A nanobody against a Rickettsia prophage antirepressor

The starting design is a 125-residue nanobody, modelled against a largely helical face of a prophage antirepressor from Rickettsia hoogstraalii.

Target sequence, possibly one domain of the protein: MEQNKLVVFGSKKIRRIWHAEEWYFSVVDIVEALTDSPTPRQYWGKVKQREFIDLQLSPIWIQLKLEAADGKKYATDCANTESLFRIIQSIPSPKAEPFKRWLAKVAEPRGTPLKY

Starting nanobody: DVQLVESGGGSVQAGGSLRLSCAASGKNFPILIMGWFRQAPGKEREGVAAGSFIRGKTYYADSVKGRFTVSLDNAENTVYLQMNSLKPEDTALYYCAALTIEVDDNGEEDFNFYWGQGTQVTVSS

Modelled complex:
């Protein structure tokens, strides 16, 4: 039942959750890791706004409940690997290529995570 | 939380027209953008049209330009989609979407995205 729900890129912790037979990652945590923004929720919000008006916003993230620093679970925008590659295109960062390589490693299902 | 209520879907012959509406209700958060997305069976959801409440501008997918018109009613937090010259390719489940802004306790702007339940549009040849 419990999977490792935290992974690390550089010095930044990124939350993830196993959903629909694949890993989904907190988009805001990735934005923080890529940009070092002091306001990553606002950064992500402005990305969504731009993508909405460009009508390039397919429903590539979903709301999943993730644990926050206060120990409570909140609905959080989460995306799988395929969707994250699309999202990163909208986030200019010199860390993008190292991040893509890291993501491929941590998102790889090790066969069947639901083995008995 | 914000609830989106769509109406106006239905069946029509090719060349016909439909008008969709979507009203937002719930918490008193400002709405920045409302728009329409659609999903045909076996396809990804795609953007159709959107309107900005702040800037008053409208945006359209190339496939619907000249046929569809989005309009906004700021007083009612409502978006409309007038769909003319409908084609069988327009057959899809049409979703209303809204982007809101909320200022948290620390003064940080939080952007929240909401989907409606969808309303079916079926265009027969």
């Amino acid at each position: 039942m419990e999977q490792n729900k935290l992974v690390v890129f550089g010095s930044k912790k990124i939350r993830r959750i196993w959903h629909a037979e694949e890993w989904y990652f907190s988009v805001v945590d990735i934005v923080e890791a890529l940009t070092d923004s002091p306001t990553p929720r606002q950064y992500w919000g402005k990305v969504k706004q731009r993508e909405f008006i460009d009508l390039q916003l397919s429903p590539i993230w979903i709301q999943l409940k993730l644990e926050a620093a206060d120990g409570k679970k909140y609905a959080t925008d989460c995306a799988n690997t395929e969707s994250l590659f699309r999202i990163i295109q909208s986030i200019p960062s010199p860390k993008a290529e190292p991040f893509k390589r890291w993501l491929a490693k941590v998102a790889e299902p090790r066969g069947t995570p639901l083995k008995y | 939380d914000v609830q989106l209520v769509e109406s106006g879907g239905g069946s029509v012959q090719a060349g016909g027209s439909l008008r969709l509406s979507c009203a937002a209700s719930g918490k008193n958060f400002p709405i920045l953008i409302m728009g329409w997305f659609r999903q045909a069976p076996g396809k990804e959801r795609e953007g159709v049209a959107a309107g900005s409440f702040i800037r008053g501008k409208t945006y359209y997918a190339d496939s619907v330009k000249g046929r569809f018109t989005v309009s906004l009613d700021n007083a009612e937090n409502t978006v409309y989609l007038q769909m003319n010259s409908l084609k069988p390719e327009d057959t899809a489940l049409y979703y209303c979407a809204a982007l809101t802004i909320e200022v948290d306790d620390n003064g940080e702007e939080d952007f929240n995205f909401y989907w409606g339940q969808g309303t079916q549009v079926t265009v027969s040849s």

Numbering runs sequentially along each chain, with no antibody scheme. The nanobody surrounds the target's F52 with I33 from CDR1, A50 from CDR2, framework residue F37, and A97, L99 and F113 from CDR3. Its Y59 rests on target I53, while D104 and D110 form salt bridges with target R41. All structures and binding outcomes here are computational estimates, and none has been measured.

Each step mutates the template, meaning the best nanobody so far. The first is E109D, at a CDR3 glutamate that hydrogen bonds to target Q42. It is predicted to be deleterious. No reliable pose emerges, though aspartate, one carbon shorter, may fail to reach its partner.

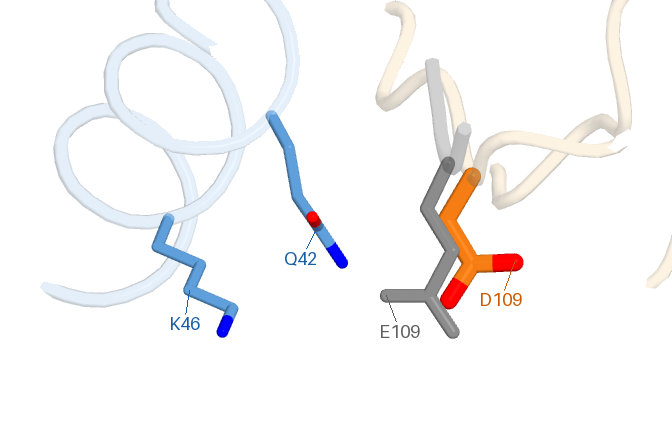
E109D near target Q42 and K46, with the old side chain gray, the new one orange and target residues blue. Each close-up shows one of several predicted models, with close polar atoms joined by dashes; a bond that most other predictions lack is treated as absent in the text.

Next, I33S replaces the isoleucine lying against target Q49, F52 and I53. The variant underperforms in silico and cannot be placed with confidence. A small polar serine probably covers this hydrophobic patch poorly.

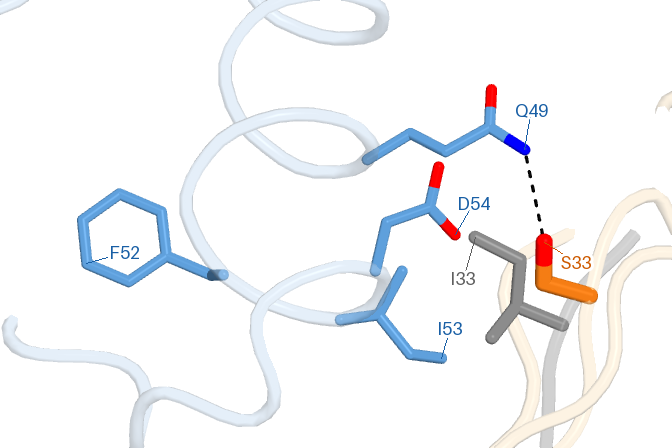
I33S beside target Q49, F52, I53 and D54.

G35P and E109L together alter a CDR1 glycine that grazes target F52 and the glutamate bonded to Q42. The calculation strongly disfavors the pair, leaving the pose uncertain. Proline could distort the backbone, and leucine's side chain cannot hydrogen bond, so either may be responsible.

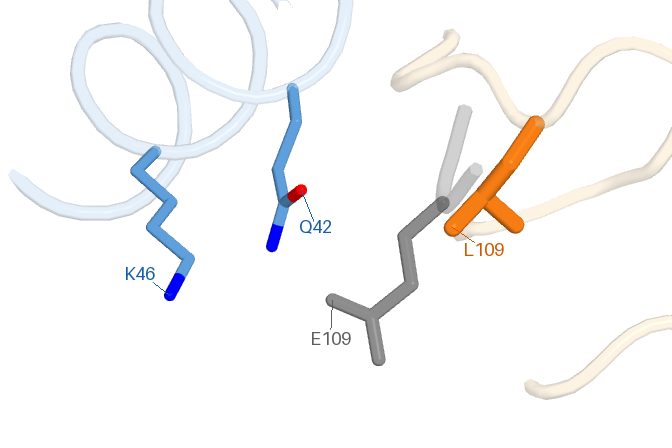
E109L laid onto the earlier pose, near target Q42 and K46.

Y59F removes the hydroxyl from the tyrosine on target I53, while E108H replaces a CDR3 glutamate at the fringe of target R41. This combination is disfavored and gives no dependable pose. Losing negative charge near the arginine is one possible cause.

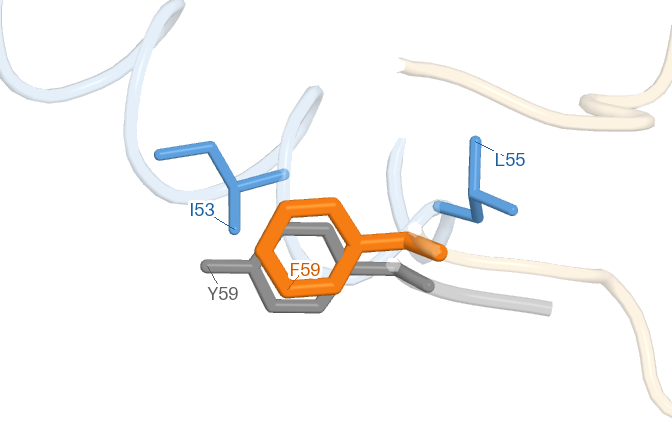
Y59F beside target I53 and L55.

P30K in CDR1 comes with D105E and N106R in CDR3, all at positions without a steady target contact. The trio outperforms the template in silico and takes its place. E105 and R106 both lie against target Y74, and F113 gains target P59, while K30 makes no lasting contact. The longer side chains may reach enough new surface to offset R106's proximity to the positive target R41, though no mutation is isolated here.

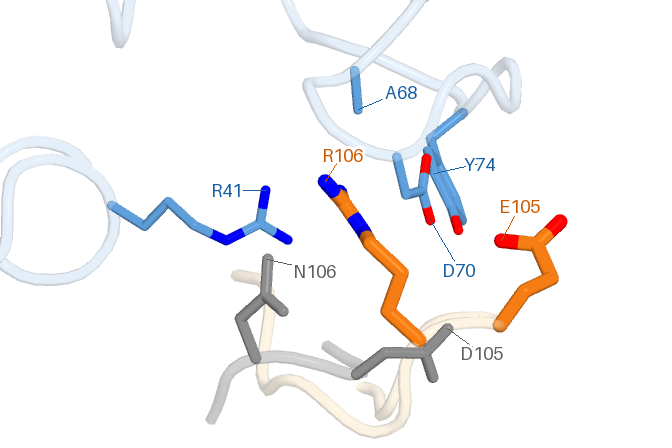
D105E and N106R near target R41, A68, D70 and Y74, with the old binder laid onto the new pose.

E105N then changes the glutamate that has just reached target Y74. It is predicted to be deleterious, so E105 stays. Asparagine, like the original aspartate, holds no steady contact, suggesting that length matters here.

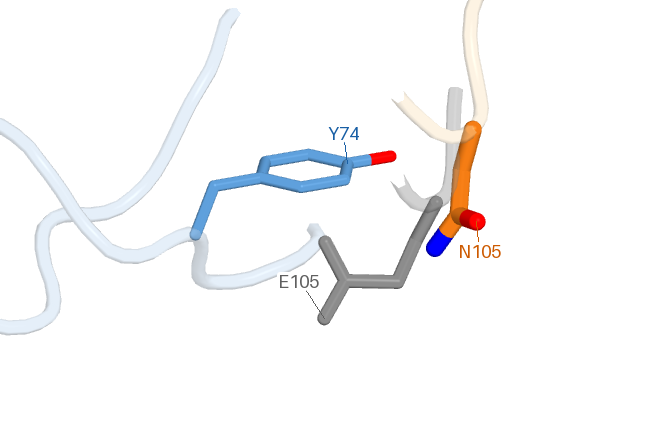
E105N beside target Y74.

L99E replaces a leucine touching target K48, Q49 and F52, and D110R replaces a salt-bridge partner of target R41. The pair underperforms badly in silico, with no trustworthy pose. Plausibly, one mutation buries a charge against an aromatic ring and the other turns attraction into repulsion.

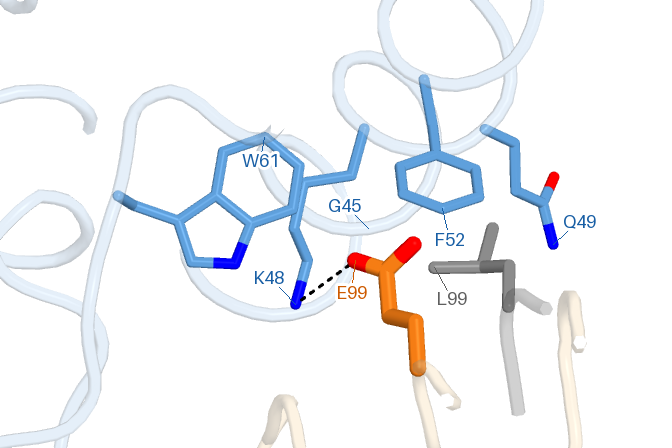
L99E among target G45, K48, Q49, F52 and W61.

F113I swaps out the CDR3 ring that sits on target F52, P59 and W61. The calculation strongly favors it, and it joins the template. I113 contacts target K48, F52, L57 and W61. In the framework, F37 gains target L55 and L57 and R45 gains target P59, although CDR3's L99 loses K48. The smaller, branched side chain seems to let the nanobody settle more snugly.

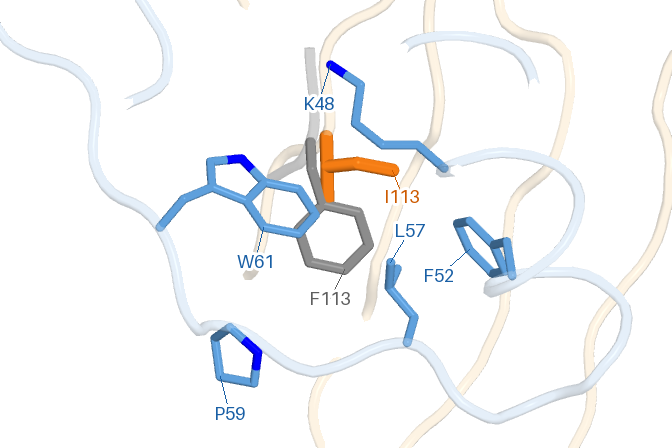
F113I among target K48, F52, L57, P59 and W61.

I33V trims the residue on target F52 and I53, while F111W enlarges a CDR3 residue that covers target G45 and makes a backbone hydrogen bond to K48. Together they are predicted to be beneficial, and both are kept. Those contacts persist, and W111 adds target K46 and Q49. Its broad indole may suit the space over a helical glycine, but V33 could also contribute.

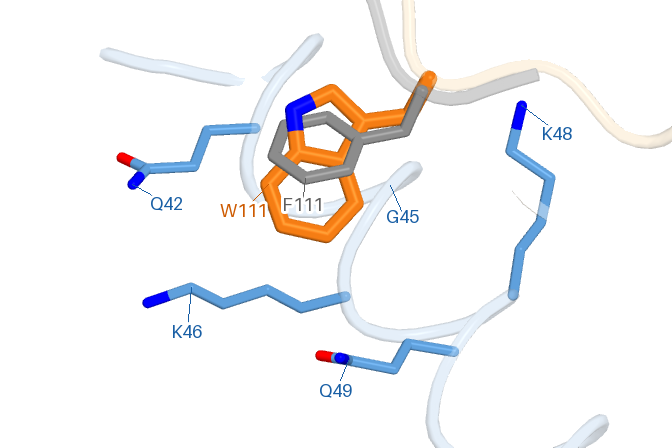
F111W near target Q42, G45, K46, K48 and Q49.

The next step combines Y59I, A98I and L99T. The tyrosine rests on target I53, the alanine skims F52, and the leucine meets Q49 and F52. The result is strongly disfavored and has no convincing pose. Three new beta-branched side chains may fit poorly around this patch.

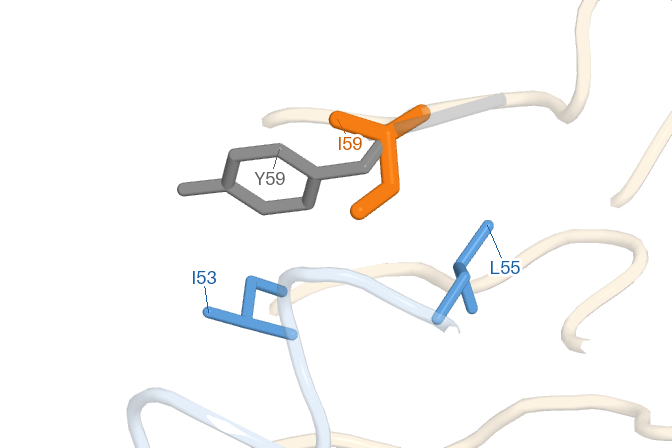
Y59I beside target I53 and L55.

L99Y changes only that leucine on target Q49 and F52. It is predicted to be neutral, and the template keeps L99. Tyrosine retains both partners, touches target G45 and hydrogen bonds to its backbone. However, W111 trades target K46 and Q49 for R41 and Q42, and N112 loses its hydrogen bond to target Q63, so gains and losses may cancel.

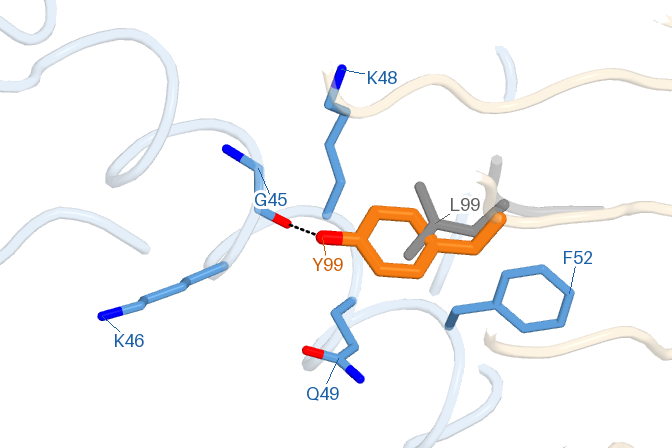
L99Y among target G45, K46, K48, Q49 and F52.

G35N, E105Y and R106S alter the glycine near target F52 and both residues on target Y74. The variant falls far below the template in silico and yields no reliable pose. Crowding at position 35 or a disrupted Y74 contact could explain it.

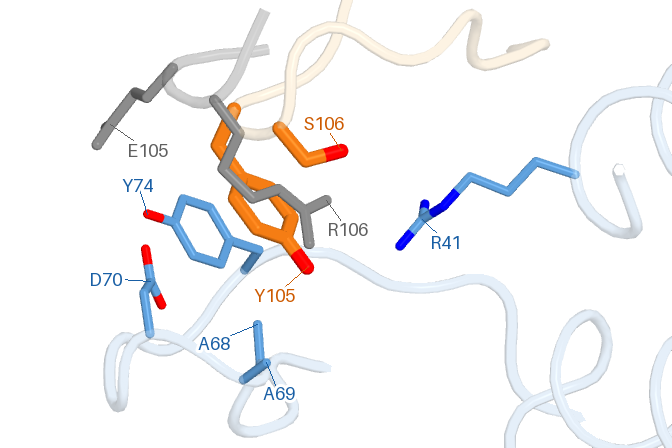
E105Y and R106S near target R41, A68, D70 and Y74.

M34F replaces a CDR1 methionine that only brushes target F52. It is predicted to be strongly deleterious. Phenylalanine makes equally little contact, and N112 loses its bond to target Q63, which hardly explains so large a drop. This position usually points into the nanobody core, where a rigid ring might disturb the fold.

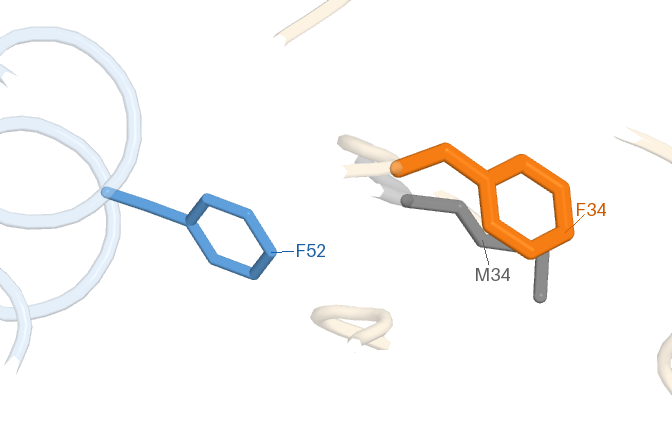
M34F near target F52.

Y59F returns alone, at the tyrosine on target I53. The calculation finds it neutral, and Y59 stays. Phenylalanine keeps the same contact, so the hydroxyl looks dispensable. This points to E108H as the likelier problem in the earlier pair, although the template has since changed.

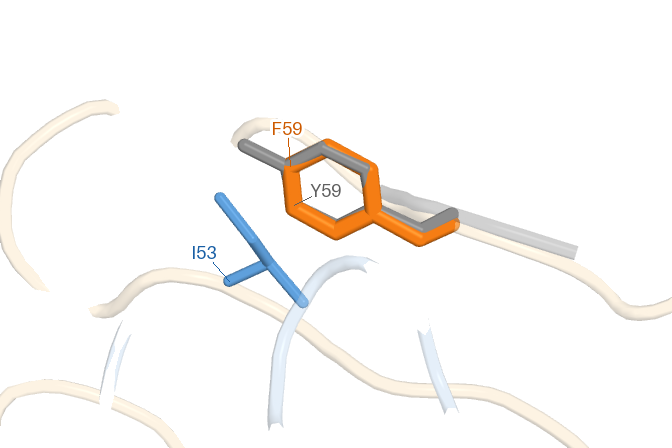
Y59F beside target I53.

V33I and R106N restore two starting residues, replacing the valine on target F52 and I53 and the arginine on Y74. The reversion underperforms in silico. I33 keeps the same partners, whereas N106 leaves target Y74 and merely grazes D70. That suggests arginine's reach is useful, without ruling out an effect at position 33.

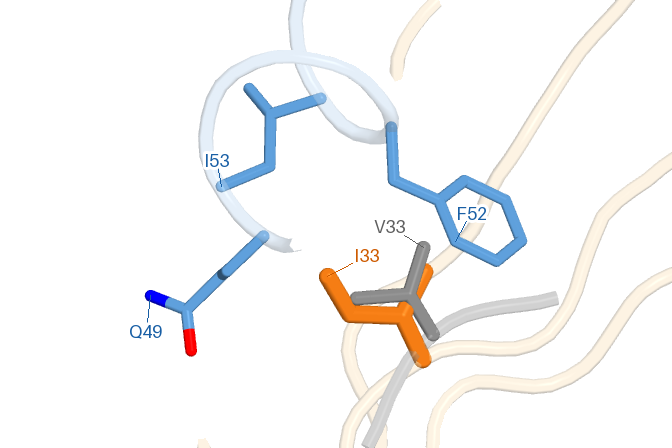
V33I beside target Q49, F52 and I53.

Y59H and A97G change residues resting on target I53 and F52, respectively. The calculation disfavors them. H59 shifts to target D54 and L55, G97 scarcely reaches F52, and among other rearrangements F37 loses target L55 and L57. Thinner hydrophobic packing is a likely cause.

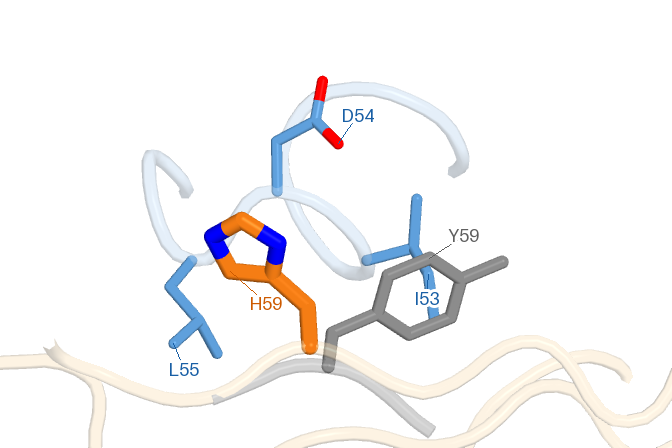
Y59H near target I53, D54 and L55.

G35V, L99D and E105F replace the glycine bordering target F52, the leucine on Q49 and F52, and the glutamate on Y74. The set is predicted to be highly deleterious, and its placement is unresolved. Added bulk and charge beside F52 are plausible causes, though E105F may share the blame.

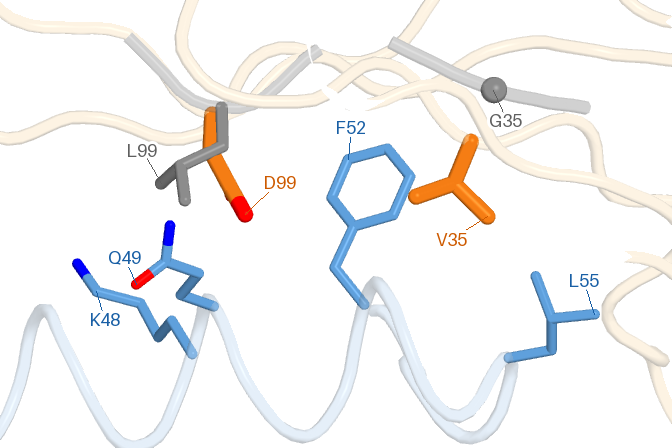
L99D and G35V laid onto the earlier pose, near target K48, Q49, F52 and L55.

G35A, R106F and N112K change that same glycine, the arginine on target Y74 and the asparagine bonded to target Q63. They underperform by a wide margin in silico, with no credible pose. Even a methyl might crowd position 35, but losing either CDR3 contact could also matter.

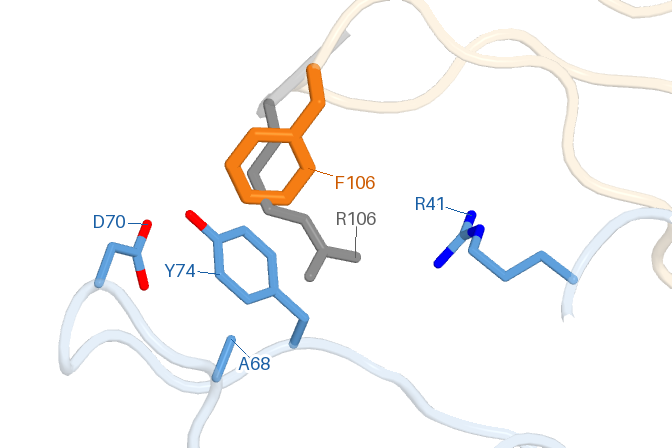
R106F near target R41, A68, D70 and Y74.

The best design carries P30K, I33V, D105E, N106R, F111W and F113I. It far outperforms the start in silico, and its interface is predicted with confidence.

Final nanobody: DVQLVESGGGSVQAGGSLRLSCAASGKNFKILVMGWFRQAPGKEREGVAAGSFIRGKTYYADSVKGRFTVSLDNAENTVYLQMNSLKPEDTALYYCAALTIEVDERGEEDWNIYWGQGTQVTVSS

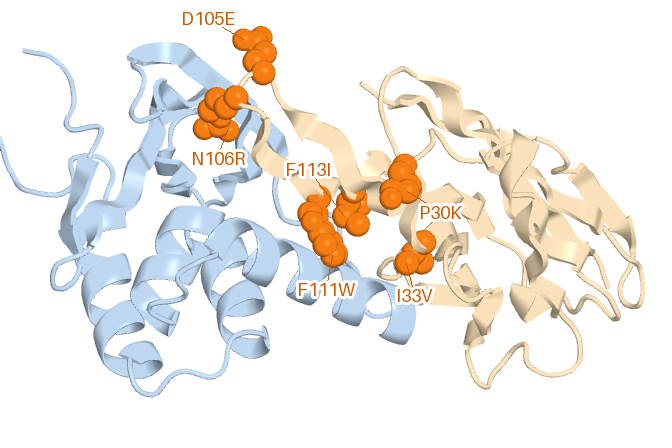
The final complex, with the target pale blue, the binder pale orange and side chains that differ from the start as orange spheres.

The predictions favor a closely fitted hydrophobic surface around the target's F52, I53, L57 and W61. The nanobody supplies it through V33, F37, A50, A97, L99 and an aromatic ring at 59, with isoleucine clearly preferred to phenylalanine at 113. Around that center, the favored design lays a broad W111 over target G45, reaches target Y74 with long side chains at 105 and 106, and pairs acidic D104 and D110 with target R41. It also retains glutamate at 109 and the bond from N112 to target Q63.

The calculations argue against serine at 33, phenylalanine at 34, asparagine at 105 and aspartate at 109. Replacing G35, putting an acid at 99 or reversing the charge at 110 also looks risky, although those mutations appear only in combination with others.